The target is the organic hydroperoxide resistance transcriptional regulator from Paucilactobacillus.

Target sequence: MNHDLNQPLNIDHQICFALYSANKRFNRFYAEVLAQFKLTYPQYIVLSTLWDADTDNLSMHELGETMMLDSGTLTPLLKRLEQHGWIERQKDPSDERHVLVKLTDKSNQSKPLIVSKVKSSLARLDLPKQDYQQRVNEINDITQRLDNIIPQI

Starting minibinder sequence: GLEETFRRIEALVERLRDSEFAPFYPAFRDAYLSARASRGRGDARALYSEAFAALLRALEARDGAILYNPRFGIVLDRMTDLFEELYQLD

All structures and binding effects described here are computed predictions, and none has been measured.

L67I is predicted to impair binding severely relative to the starting design, which serves as the template. Leu67, in binder helix 4, only grazes target Lys119 and Ala123, yet with isoleucine there the binder has no reliable placement on the target. Such light contacts do not explain the loss. One possibility is that isoleucine, which branches right next to the backbone, fits this helix poorly.

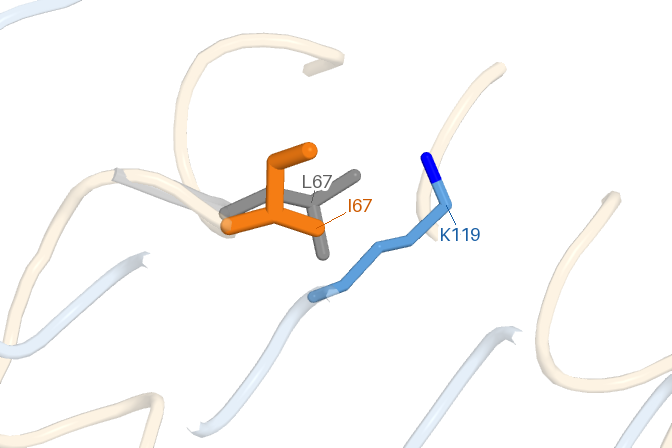
L67I beside target Lys119, with the old side chain in gray, the new one in orange and target residues in blue. Throughout, dashed lines are the polar contacts of just the one model drawn; the text counts only contacts that most of the models share.

Y68D comes out far behind in the prediction. Tyr68, also in binder helix 4, lies against target Pro128, Lys129 and Tyr132, while the aspartate candidate yields no dependable complex. A short, charged side chain probably cannot stand in for a broad ring on this patch, even with a lysine nearby.

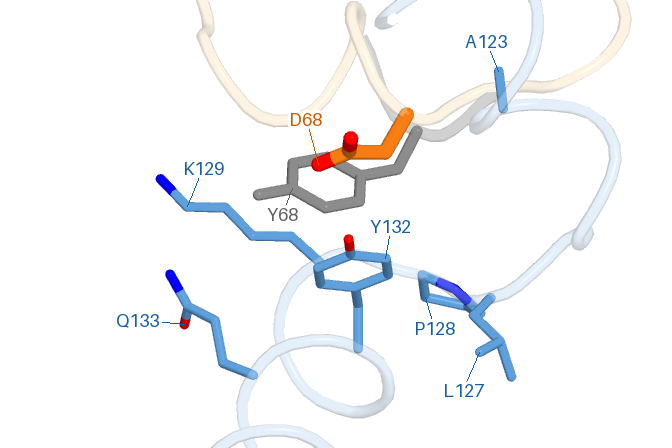
Y68D overlaid on the template's pose, near target Pro128, Lys129 and Tyr132.

S49R makes a much poorer predicted binder. Ser49, in binder helix 3, rests against target Gln109 and forms a hydrogen bond with its backbone. With arginine, the binding mode becomes uncertain. A serine that reaches the target backbone implies a close approach, which may leave too little room for a long side chain.

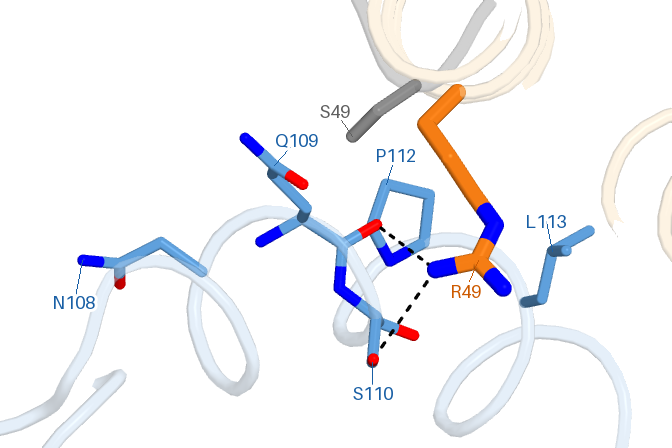
S49R with target Asn108, Gln109, Ser110, Pro112 and Leu113.

R45F is predicted to be strongly deleterious. Arg45, a turn earlier in binder helix 3, merely brushes target Gln109, and the phenylalanine candidate has no trustworthy docked position. The replacement trades a flexible, charged side chain for a rigid, nonpolar ring, but the faint original contact does not account for so large an effect.

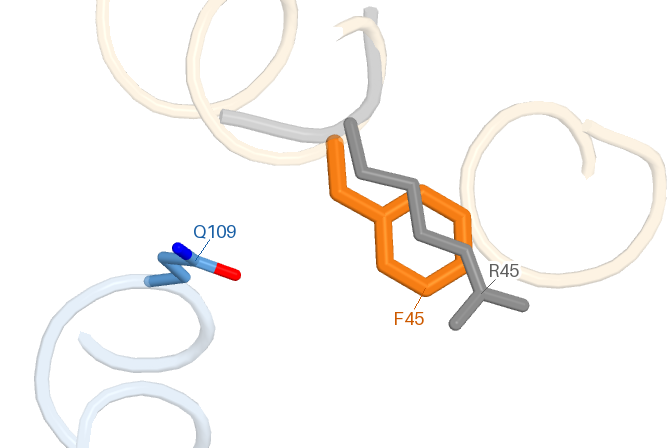
R45F next to target Gln109.

L56E scores far below the template in predicted binding. Leu56, in binder helix 3, sits against target Pro112 and Ser116, whereas glutamate leaves the complex without a well-defined arrangement. The likely cost is the loss of a fitted nonpolar contact, perhaps compounded by placing a charge against a proline ring that cannot neutralize it.

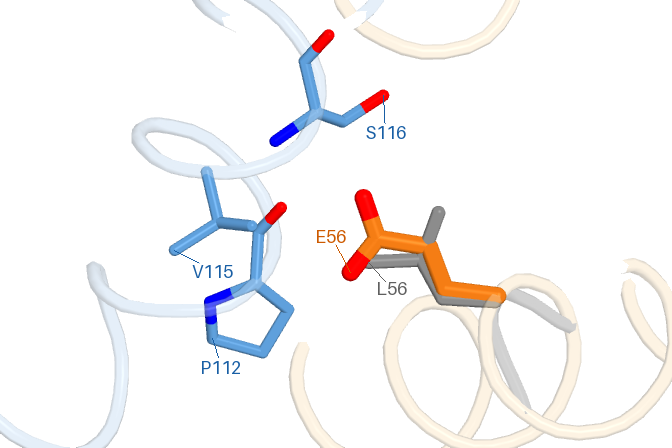
L56E overlaid on the template's pose, with target Pro112, Val115 and Ser116.

Y68M is a poorer predicted binder than the template. Methionine keeps the tyrosine's contacts with target Lys129 and Tyr132 but loses Pro128. Elsewhere, binder Asp77 gains a hydrogen bond to target Ser120, which does not make up the difference. Taken with Y68D, this suggests that a long nonpolar side chain can cover part of the patch, while the ring covers it more fully.

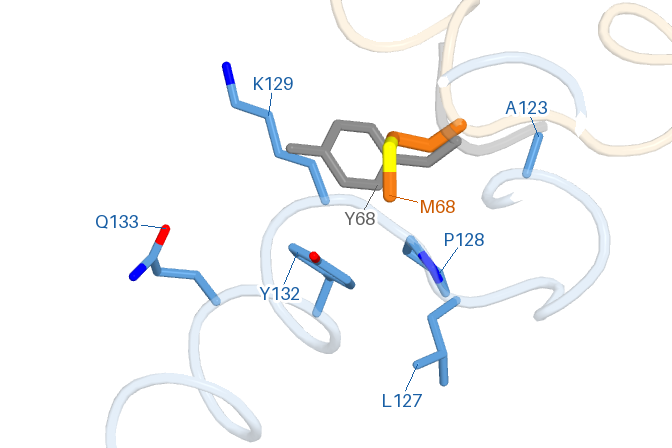
Y68M near target Pro128, Lys129 and Tyr132.

G73L is predicted to impair binding heavily. Gly73, in binder helix 5, lightly touches target Ser120 and Ala123, and no convincing complex emerges with leucine in its place. Glycine has no side chain, so its sparse contacts may mark a spot where the two proteins come too close to admit a bulky one.

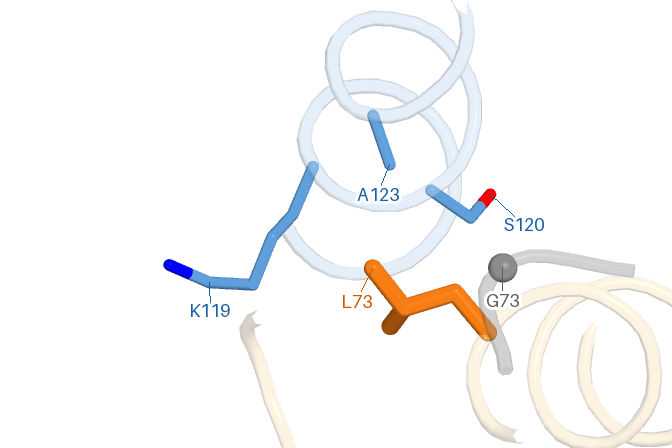
G73L facing target Lys119, Ser120 and Ala123.

E84T comes out ahead in the prediction. Glu84, in binder helix 5, forms a hydrogen bond with target Gln36. Threonine gives this up and only skims Gln36, Phe37 and Leu113, while binder Tyr87 gains a contact with target Leu113. A smaller, uncharged residue may suit this partly nonpolar surface and let the tyrosine settle closer. The candidate becomes the template, and Thr84 is carried forward.

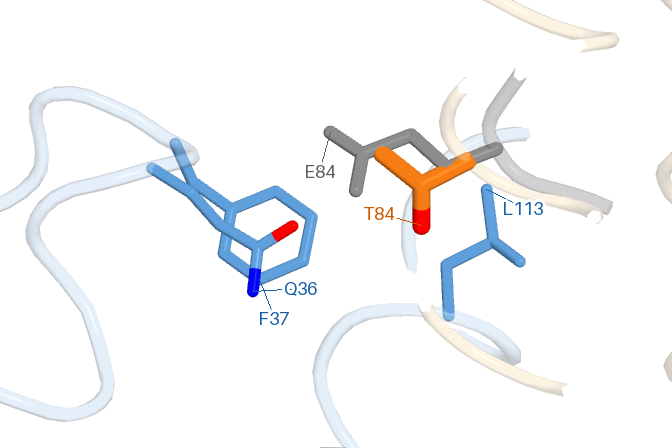
E84T with target Gln36, Phe37 and Leu113.

T80W falls far behind the new template in the prediction. Thr80, in the middle of binder helix 5, nestles against target Leu113, Ser116 and Lys117 and forms a hydrogen bond with Ser116. The tryptophan candidate cannot be placed reliably. Its large ring system probably overfills the site, and it lacks the hydroxyl that pairs with the serine.

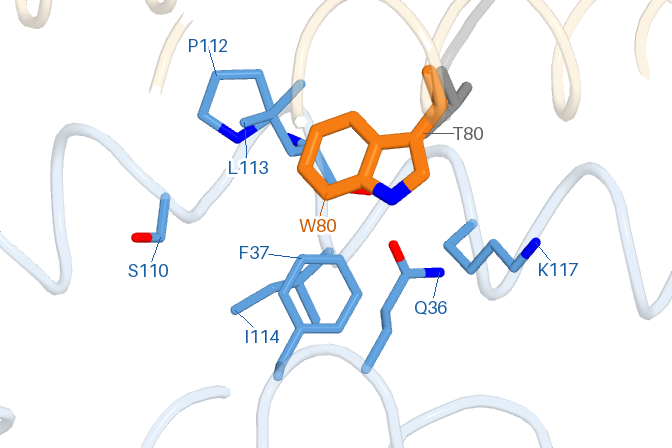
T80W overlaid on the template's pose, among target residues including Phe37, Leu113 and Lys117.

Y87S is predicted to be deleterious. Tyr87, farther along binder helix 5, lies against target Gln109 and Leu113 and makes a hydrogen bond to Gln109. Serine retains only a glancing contact with Leu113. Although it also carries a hydroxyl, it seems too short to reach the glutamine and offers little surface to the leucine.

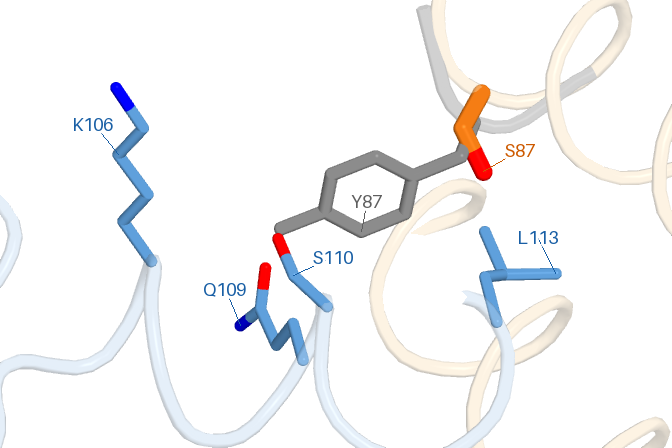
Y87S with target Lys106, Gln109, Ser110 and Leu113.

E60R scores below the template in predicted binding. Glu60, in binder helix 3, has no consistent contact with the target, and arginine adds only a faint one with target Val115. These contacts do not explain the decline. Reversing the charge could be unfavorable near a lysine-rich face of the target, though that is only an inference.

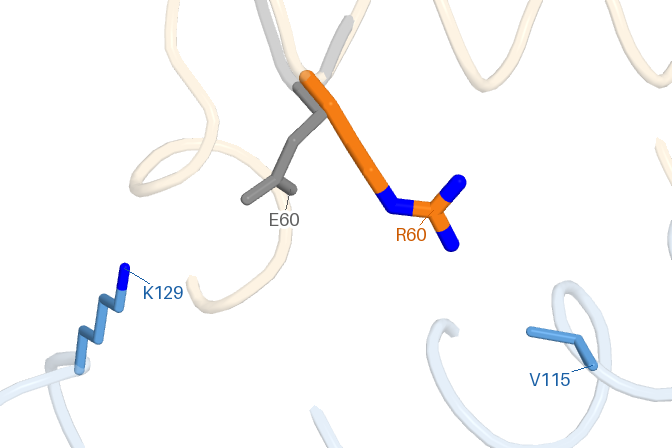
E60R with target Val115 and Lys129.

L67F is predicted to improve binding. Where binder Leu67 only grazes target Lys119 and Ala123, phenylalanine rests firmly on Lys119. A lysine side chain is mostly a hydrocarbon stem, and a flat ring can plausibly lie along it. Since isoleucine fares so differently here, shape and reach appear to matter more than nonpolar character alone. This candidate becomes the template, now carrying L67F/E84T.

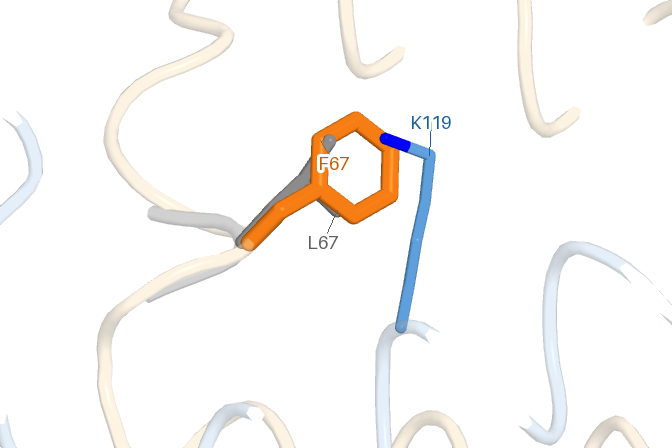
L67F beside target Lys119.

A46L is predicted to be neutral. Ala46, in binder helix 3, just reaches target Gln109, and leucine makes fuller contact with it. The added surface may be worth little against a polar side chain that binder Ser49 and Tyr87 already engage. The template keeps its alanine.

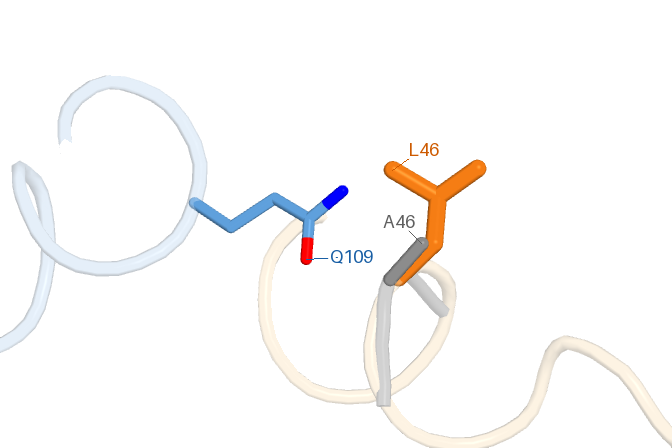
A46L next to target Gln109.

T80L is a far poorer predicted binder. Leucine still touches target Leu113, Ser116 and Lys117, but the threonine's hydrogen bond to Ser116 is gone. Other contacts disappear too: binder Leu76 with target Ser120, binder Tyr87 with target Leu113, and the salt bridge from binder Asp81 to target Lys117. Binder Asp77 gains a hydrogen bond to target Ser120 and a salt bridge to target Arg124, without rescuing the candidate. Changes spread along helix 5 suggest that the larger residue shifts it. Together with T80W, this points to a need for a small side chain, probably one with a hydroxyl.

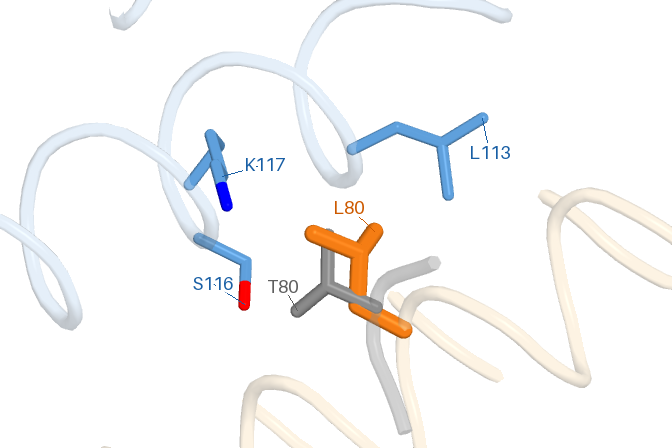
T80L against target Leu113, Ser116 and Lys117.

P70L leaves predicted binding essentially unchanged. Pro70, near the start of binder helix 5, touches Asp126 in a target loop, and leucine does the same. Binder Asp77 again picks up a hydrogen bond to target Ser120, with no net benefit. The proline ring thus seems dispensable for this contact, but the replacement is not carried forward.

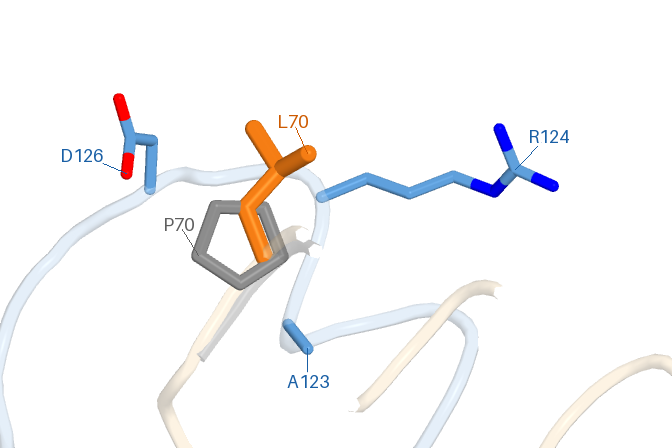
P70L near target Ala123, Arg124 and Asp126.

L56P comes out behind in the prediction. Binder Leu56 covers target Pro112 and Ser116, whereas proline makes no lasting contact with the target. It is shorter, and it lacks the backbone amide hydrogen that helps hold a helix together, so it may also distort helix 3. The hydrogen bond from binder Asp77 to target Ser120 appears once more and does not compensate.

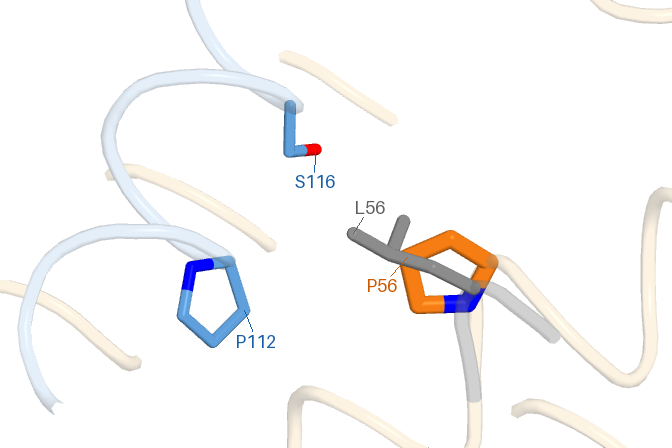
L56P with target Pro112 and Ser116.

L56V is predicted to impair binding greatly. Valine is nonpolar like the binder's leucine, but a carbon shorter, and it holds no stable contact with target Pro112, Ser116 or any other target residue. With the glutamate and proline results, this suggests that the position needs both length and nonpolar character. The contacts do not explain why valine fares worse than proline.

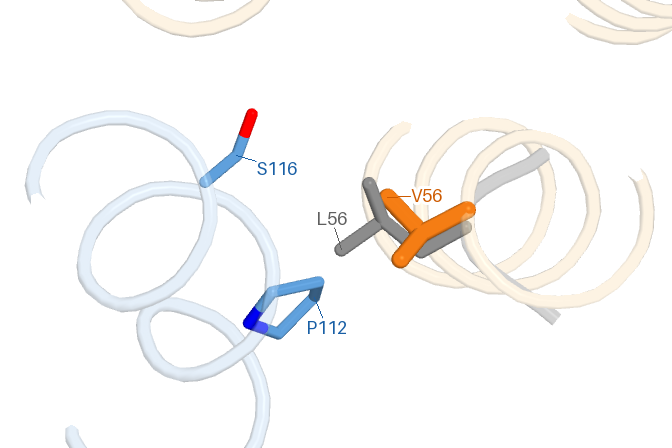
L56V with target Pro112 and Ser116.

The best design overall is the template carrying L67F/E84T. It scores far above the starting design in predicted binding, and its interface is modelled with confidence.

Final sequence: GLEETFRRIEALVERLRDSEFAPFYPAFRDAYLSARASRGRGDARALYSEAFAALLRALEARDGAIFYNPRFGIVLDRMTDLFTELYQLD

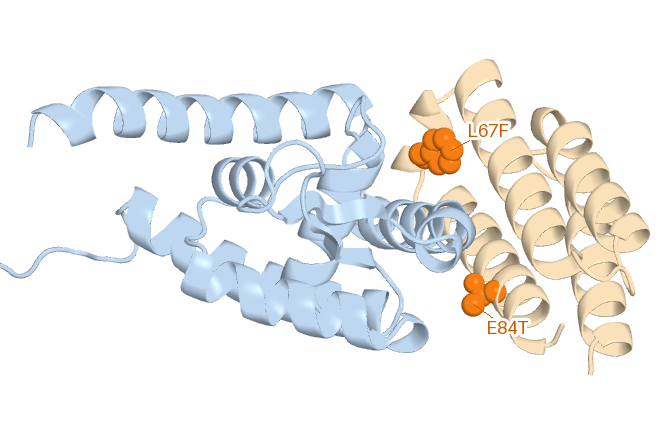
The whole final complex, with the target in pale blue, the binder in pale orange and the side chains that differ from the start as orange spheres.

The predictions favor a binder whose helices 3 and 5 fit closely along the target helix that bears Gln109 through Ser120. On binder helix 3, Phe52, Ala53 and Leu56 supply nonpolar cover for target Pro112, with Phe52 also reaching Leu113 and Ser116. Leucine is preferred at position 56, while Phe52 and Ala53 are untested. On binder helix 5, Leu76 meets target Ser120, and Asp77 and Asp81 form salt bridges with target Lys117, though these too are untested.

Small side chains are favored where the fit appears tight: binder Ser49 bonding to the backbone of target Gln109, Thr80 bonding to target Ser116, and Gly73 near target Ser120 and Ala123. At binder position 84, threonine is preferred to glutamate despite the lost hydrogen bond. Aromatic rings are favored where longer reach is needed, with binder Phe67 on target Lys119, Tyr68 on Pro128, Lys129 and Tyr132, and Tyr87 on Gln109 and Leu113.

The predictions argue against bulk at binder positions 49, 73 and 80, short or acidic side chains at 56 and 68, and serine at 87. They also disfavor isoleucine at 67, phenylalanine at 45 and arginine at 60, although the original residues there touch the target lightly or not at all. Leucine is tolerated at 46 and 70, but an added contact or hydrogen bond does not by itself bring better predicted binding.